Designing a minibinder against UPF0250 protein E2O56_02265

The binder covers a face of the target made of beta strands, an adjoining helix and a lysine-rich loop. The target is UPF0250 protein E2O56_02265 from Pseudomonadota, and the binder is a 90-residue helical miniprotein. All structures and binding outcomes here are computed predictions, not measurements.

Target sequence: MSKQESVFEFPCEFPIKVVGKAAPSFQTTIMDIVRRHVPDLTEDSVRSTGSKKGKFVSLTITIVATGREQLDSIYRDLSSCDSVLMAL

Starting binder: DEDVKEEFKRFLEKLKRKDPRLKEQFEYAELNFERKYEKFLDKLKKTGEKNPEEFKKEFLKAYEKALLAILNGDSDFDDYFDFFAKFLDQ

This is the structural model for those sequences.
Amino acid sequence: MSKQESVFEFPCEFPIKVVGKAAPSFQTTIMDIVRRHVPDLTEDSVRSTGSKKGKFVSLTITIVATGREQLDSIYRDLSSCDSVLMAL
Amino acid sequence: DEDVKEEFKRFLEKLKRKDPRLKEQFEYAELNFERKYEKFLDKLKKTGEKNPEEFKKEFLKAYEKALLAILNGDSDFDDYFDFFAKFLDQ
């Protein structure tokens, strides 16, 4: 029952945050995963912040989410990706 | 093991009270934590560590600090993620 008390009504802007090791392929890998569920995703949707020592990167990918099932699918795929150290 | 997961859940409940707009993000954070913690436990078990409780507490503390750093836009998060990478990147 508490799951039906969502603060968001869809469609809504939703900022997906993903952290992993700083590697040339990390952003492309994550964007490919998200694009499976957000076919009109553009590079303008992503912001990147490197860690202070440069060892890790935090991506914020802002999408227009169309429903909870879409988000669940995105986060399931992110959770299955070994390159992802944290997703929220 | 359930104690660590419950402690993380309580940590997230505190954050939800401060910003209810992040409820869905924190629900996904809890699920992601549980998956990462299970991988950490599997790796810890394979090392044969006889006193795992200190490592479990360290994992929880590092994960909480890392999450706060990411939420606050703080770039000083290398040390927390170094800890995770040692256990999760194999």

Each variant is made from the template, the best design so far. Edited positions always belong to the binder.

We begin with Tyr28 to Asn, in helix 2. The tyrosine lies against the target's Phe14, Arg68, Leu71, Asp72 and Tyr75, hydrogen bonding to Arg68 and Asp72. In terms of predicted binding, this is a step backward from the template. Asparagine retains only a hydrogen bond to Asp72 and contact with Tyr75, and is probably too small to fill the site.

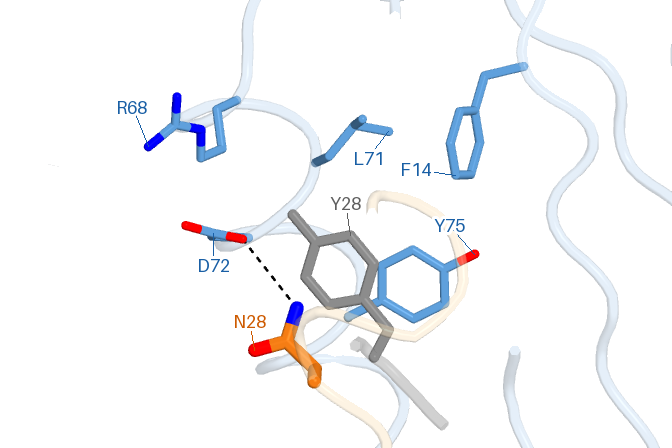
Tyr28 to Asn, with the old side chain gray, the new one orange, and target Phe14, Arg68, Leu71, Asp72 and Tyr75 blue. Dashes in these pictures mark polar contacts in a single prediction; the text follows the consensus of the predictions, so the two can differ.

The next variant combines Asn32 to Tyr with Asp82 to Val. Asn32, in helix 2, hydrogen bonds to the backbone of target Ala87, while Asp82, in helix 4, pairs with target Lys55 and touches Phe56. Against the template, the variant loses on predicted affinity. Tyrosine spreads over target Ser79 and Val84 through Ala87, but the Ala87 hydrogen bond goes, and valine cannot form the salt bridge. Either loss could outweigh the added packing.

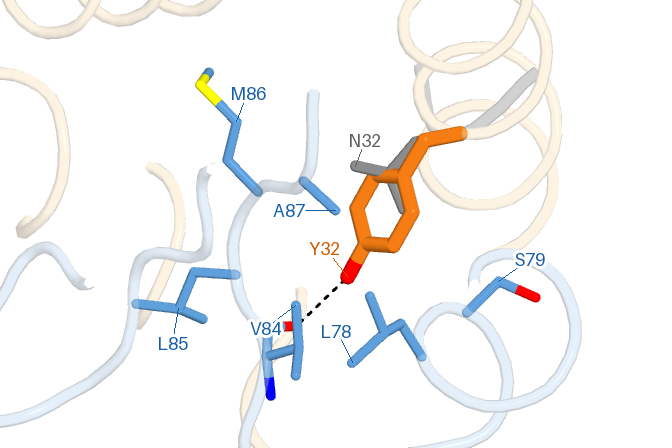
Asn32 to Tyr beside target Ser79 and Val84 through Ala87.

Asp89 to Asn alters a residue in the binder's tail that forms a salt bridge with target Lys21. With the template as the baseline, predicted affinity stays about the same. Asparagine only grazes Lys21, suggesting that this salt bridge contributes little.

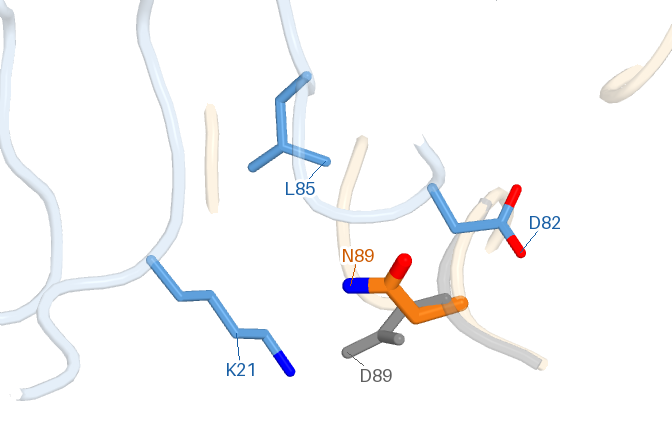
Asp89 to Asn near target Lys21, Asp82 and Leu85.

Gln25 to Asn shortens a helix 2 side chain that rests on target Phe14 and Leu88. Incorporating it is expected to boost affinity. Asparagine keeps both contacts and adds hydrogen bonds to the backbone of target Pro15 and Leu88, although binder Glu24 loses its bond to target Ser6. The shorter arm apparently places the amide better. This variant becomes the template.

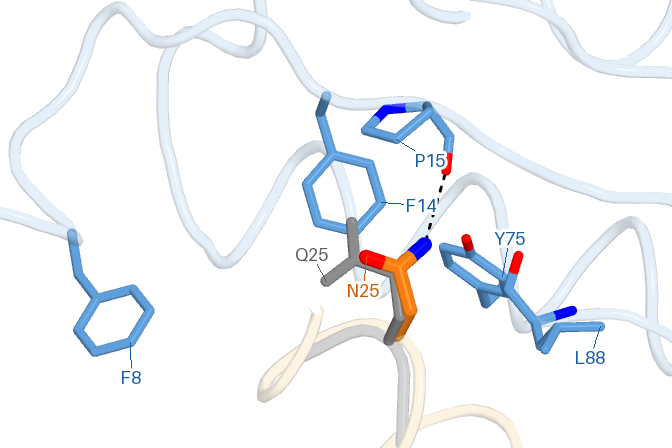
Gln25 to Asn among target Phe8, Phe14, Pro15, Tyr75 and Leu88.

Now consider Glu24 to Ile with Phe84 to Ile. Glu24, in helix 2, lies on target Phe8 and Phe14, whereas Phe84, in helix 4, has no lasting target contact. Predicted affinity after these edits stands above that of the template. Ile24 keeps both rings and adds target Arg68, while binder Tyr28 loses touch with Phe14. Ile84 stays off the interface. A hydrocarbon plausibly suits aromatic neighbors better than a carboxylate does, but neither edit is tested alone. Both are carried forward.

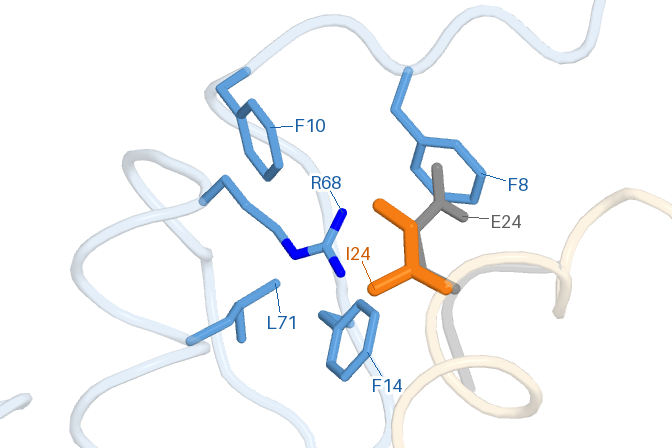
Glu24 to Ile near target Phe8, Phe10, Phe14 and Arg68.

Asn25 to Asp puts a charge on the residue that contacts target Phe14, Leu88 and the Pro15 backbone. For modeled binding, this is a setback relative to the template. Aspartate trades those contacts for a salt bridge with target Arg68, close to the like charge of Asp72, and binder Ile24 loses its packing. The likely lesson is that a carboxylate cannot replace the amide as a hydrogen bond donor.

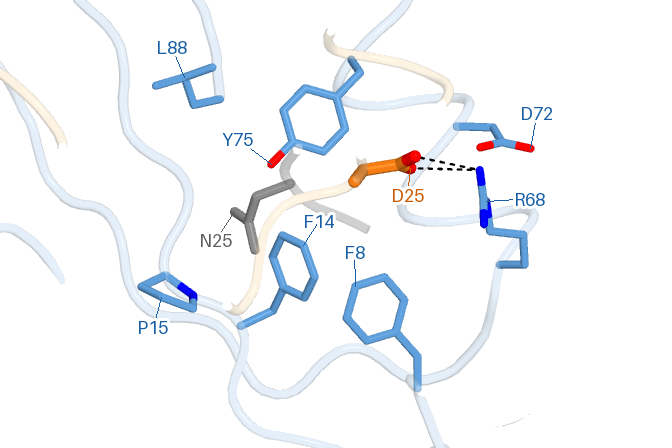
Asn25 to Asp near target Phe14, Pro15, Arg68, Asp72 and Leu88.

Ser75 to Glu comes paired with Asp89 to His. Ser75, in the loop before helix 4, makes a backbone-to-backbone hydrogen bond with target Lys52, and Asp89 pairs with target Lys21. The variant roughly ties the template on predicted affinity. Glutamate keeps the backbone bond, which needs no particular side chain, and touches target Thr49. Histidine makes no lasting contact, again suggesting that the Lys21 pairing is dispensable.

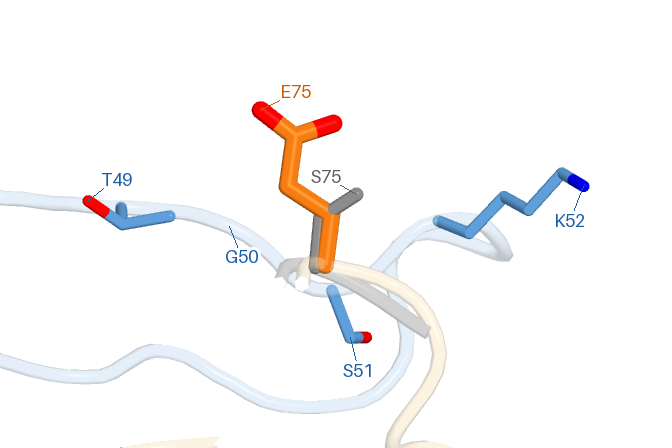
Ser75 to Glu beside target Thr49 through Lys52.

Asp82 to Glu lengthens the acid that meets target Lys55 and Phe56. The edit keeps computed affinity near the template's baseline. Glutamate preserves the salt bridge and the ring contact, presumably because a flexible lysine can accommodate either length.

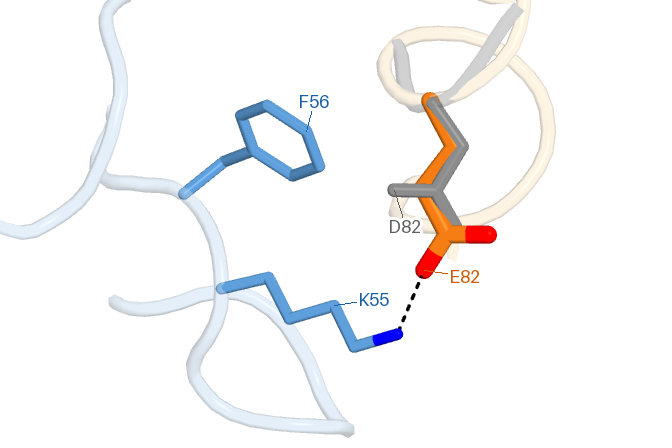
Asp82 to Glu with target Lys55 and Phe56.

Next come Lys18 to Glu and Ala85 to Asp. Lys18, in helix 1, has no stable contact with the target, and Ala85, in helix 4, touches target Leu85. Incorporating the pair is predicted to reduce affinity. Asp85 gains target Phe56 and a salt bridge with Lys21, and Glu18 contacts nothing steadily. Elsewhere, binder Ile24 leaves its partners as Lys23 settles against target Glu13 through Pro15. That rearrangement may be the cost.

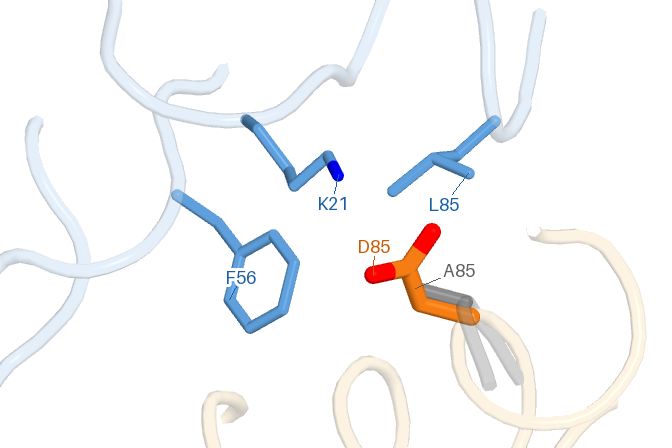
Ala85 to Asp near target Lys21, Phe56 and Leu85.

Another variant joins Ser75 to Glu with Asp82 to Glu, at the residues holding the target's Lys52 backbone and Lys55 side chain. Expected affinity stands about level with the template's. Both interactions survive, and the binder's Gln90 touches target Lys21 as Asp89 lets go. Two tolerated substitutions need not add up to a gain.

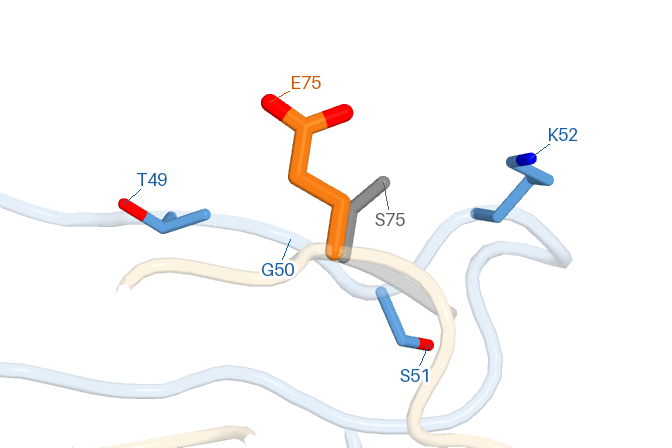
Ser75 to Glu with target Thr49, Gly50, Ser51 and Lys52.

Ala66 to Gly is then tried with Ser75 to Glu. Ala66, in helix 3, just brushes target Met86, and Ser75 bonds to the target's Lys52 backbone. In predicted binding, this is neither a clear gain nor a loss. Glycine remains marginal to Met86 and the backbone bond persists, so the alanine methyl seems to matter little.

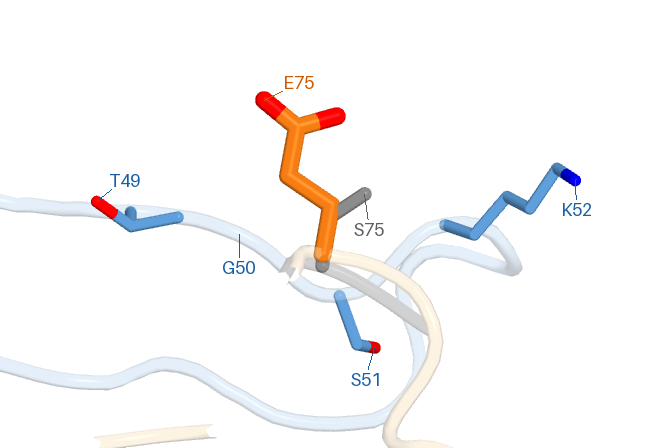
Ser75 to Glu alongside target Thr49 through Lys52.

Leu67 to Trp and Phe77 to Gln change two hydrophobic contacts. Leu67, in helix 3, sits on target Met86 and Leu88, and Phe77, in the following loop, covers target Ser51 and Phe56. Against the template, the variant loses heavily on predicted affinity. Tryptophan keeps leucine's partners, but glutamine disengages, and binder Ile24 again loses its packing. Crowding by the large ring, loss of the phenylalanine, or both could be responsible.

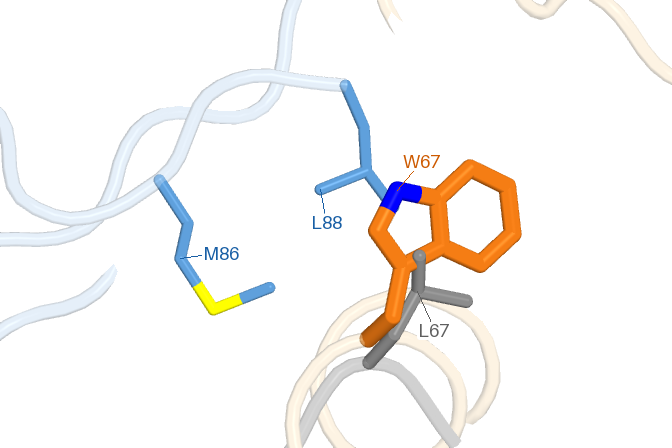
Leu67 to Trp against target Met86 and Leu88.

Glu38 to Asp shortens a helix 2 residue with no persistent target contact. Modeled affinity remains around the template's baseline. Aspartate also stays clear of the target and carries the same charge, so the interface probably notices little.

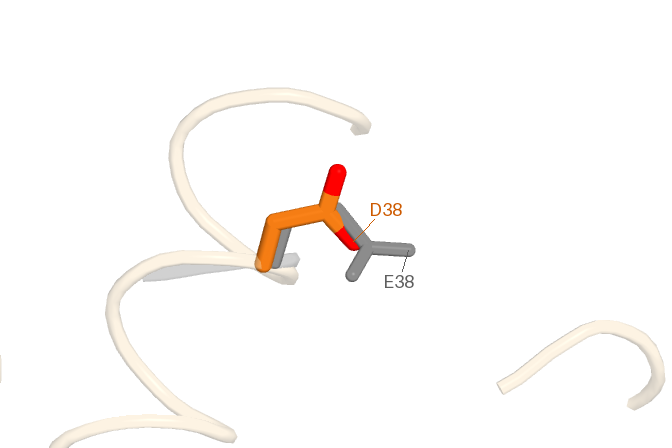
Glu38 to Asp, with no target residue close enough to draw.

Ala85 to Asp now appears alone, replacing the methyl that touches target Leu85. Incorporating it is not expected to alter affinity appreciably. Aspartate again reaches target Lys21, Phe56 and Leu85, this time without displacing binder Ile24. The earlier loss therefore seems to require Lys18 to Glu, alone or in combination, though direct contacts do not explain why.

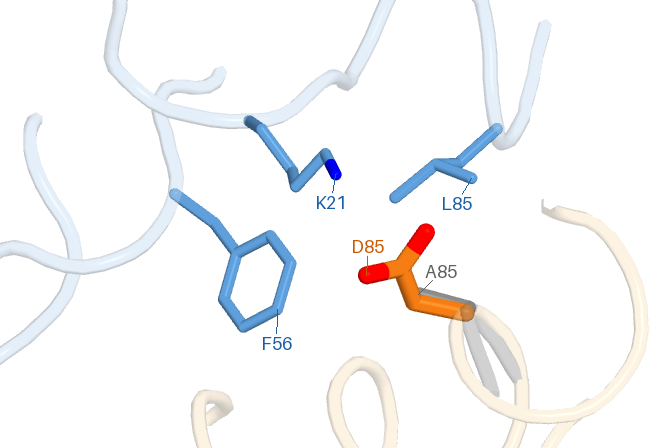
Ala85 to Asp beside target Lys21, Phe56 and Leu85.

Phe77 to Ile and Phe81 to Met replace two rings. Phe77 covers target Ser51 and Phe56, while Phe81, in helix 4, nestles among target Val19, Phe56, Leu85 and Met86. Predicted affinity stands roughly level with the template's. Methionine keeps all of Phe81's partners, and isoleucine keeps Ser51. Nonpolar bulk seems to suffice here without aromaticity.

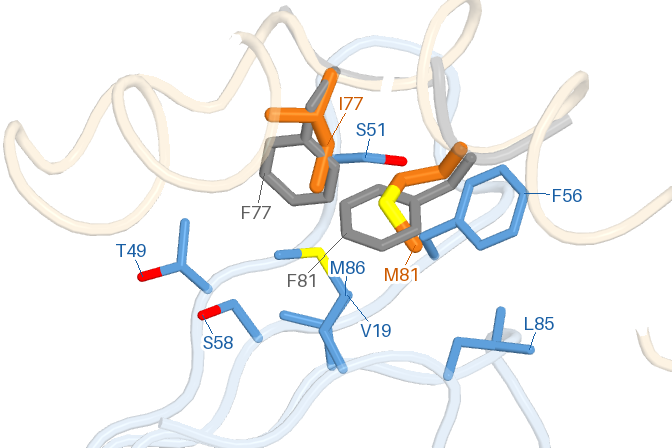
Phe81 to Met and Phe77 to Ile near target Val19, Ser51, Phe56, Leu85 and Met86.

Asn25 to Gln is combined with Tyr28 to Asp. Asn25 touches target Phe14 and Leu88 and bonds to the Pro15 backbone, while Tyr28 engages target Arg68, Leu71, Asp72 and Tyr75. In terms of predicted binding, this is a large step backward. Glutamine loses the backbone bond, and Asp28 retains only Tyr75 while approaching the negative Asp72. Earlier single edits favored Asn25 and Tyr28, so both changes probably contribute.

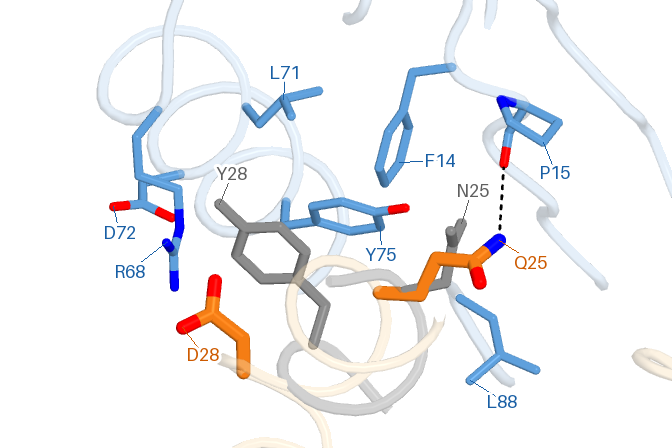
Tyr28 to Asp and Asn25 to Gln near target Phe14, Pro15, Arg68, Asp72, Tyr75 and Leu88.

The best design overall carries Glu24 to Ile, Gln25 to Asn and Phe84 to Ile. It is predicted to bind far better than the starting binder, with a confidently modeled interface.

Final binder: DEDVKEEFKRFLEKLKRKDPRLKINFEYAELNFERKYEKFLDKLKKTGEKNPEEFKKEFLKAYEKALLAILNGDSDFDDYFDFIAKFLDQ

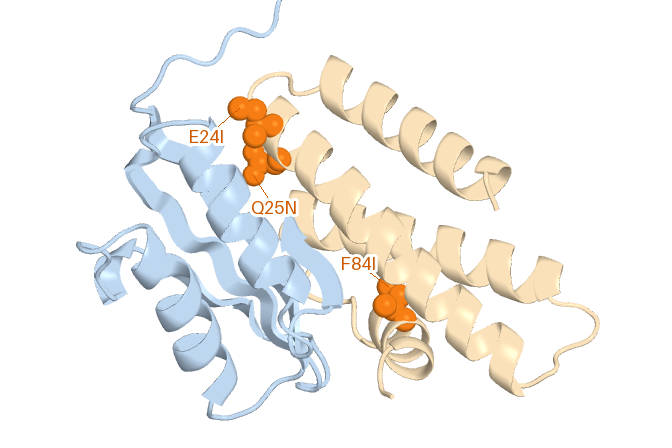
The final complex, with the target pale blue, the binder pale orange, and side chains changed from the start as orange spheres.

For this target, the predictions favor a large, hydrogen-bonding aromatic at binder position 28 against the target's helix, and a short neutral amide at 25 to meet the target's Pro15 backbone. They also favor isoleucine at 24, over target Phe8 and Phe14, though only as tested with Ile84. Along the target's strands, the favored designs keep Asn32, Leu67 and nonpolar side chains at 77 and 81, with either acid at 82 facing target Lys55. Binder positions 38, 66, 75, 85 and 89 tolerate the substitutions tried.

The predictions disfavor shrinking Tyr28 and placing negative charge near target Asp72. They also warn against edits that pull binder Ile24 off its aromatic partners, a loss that the new salt bridges seen here do not appear to repay.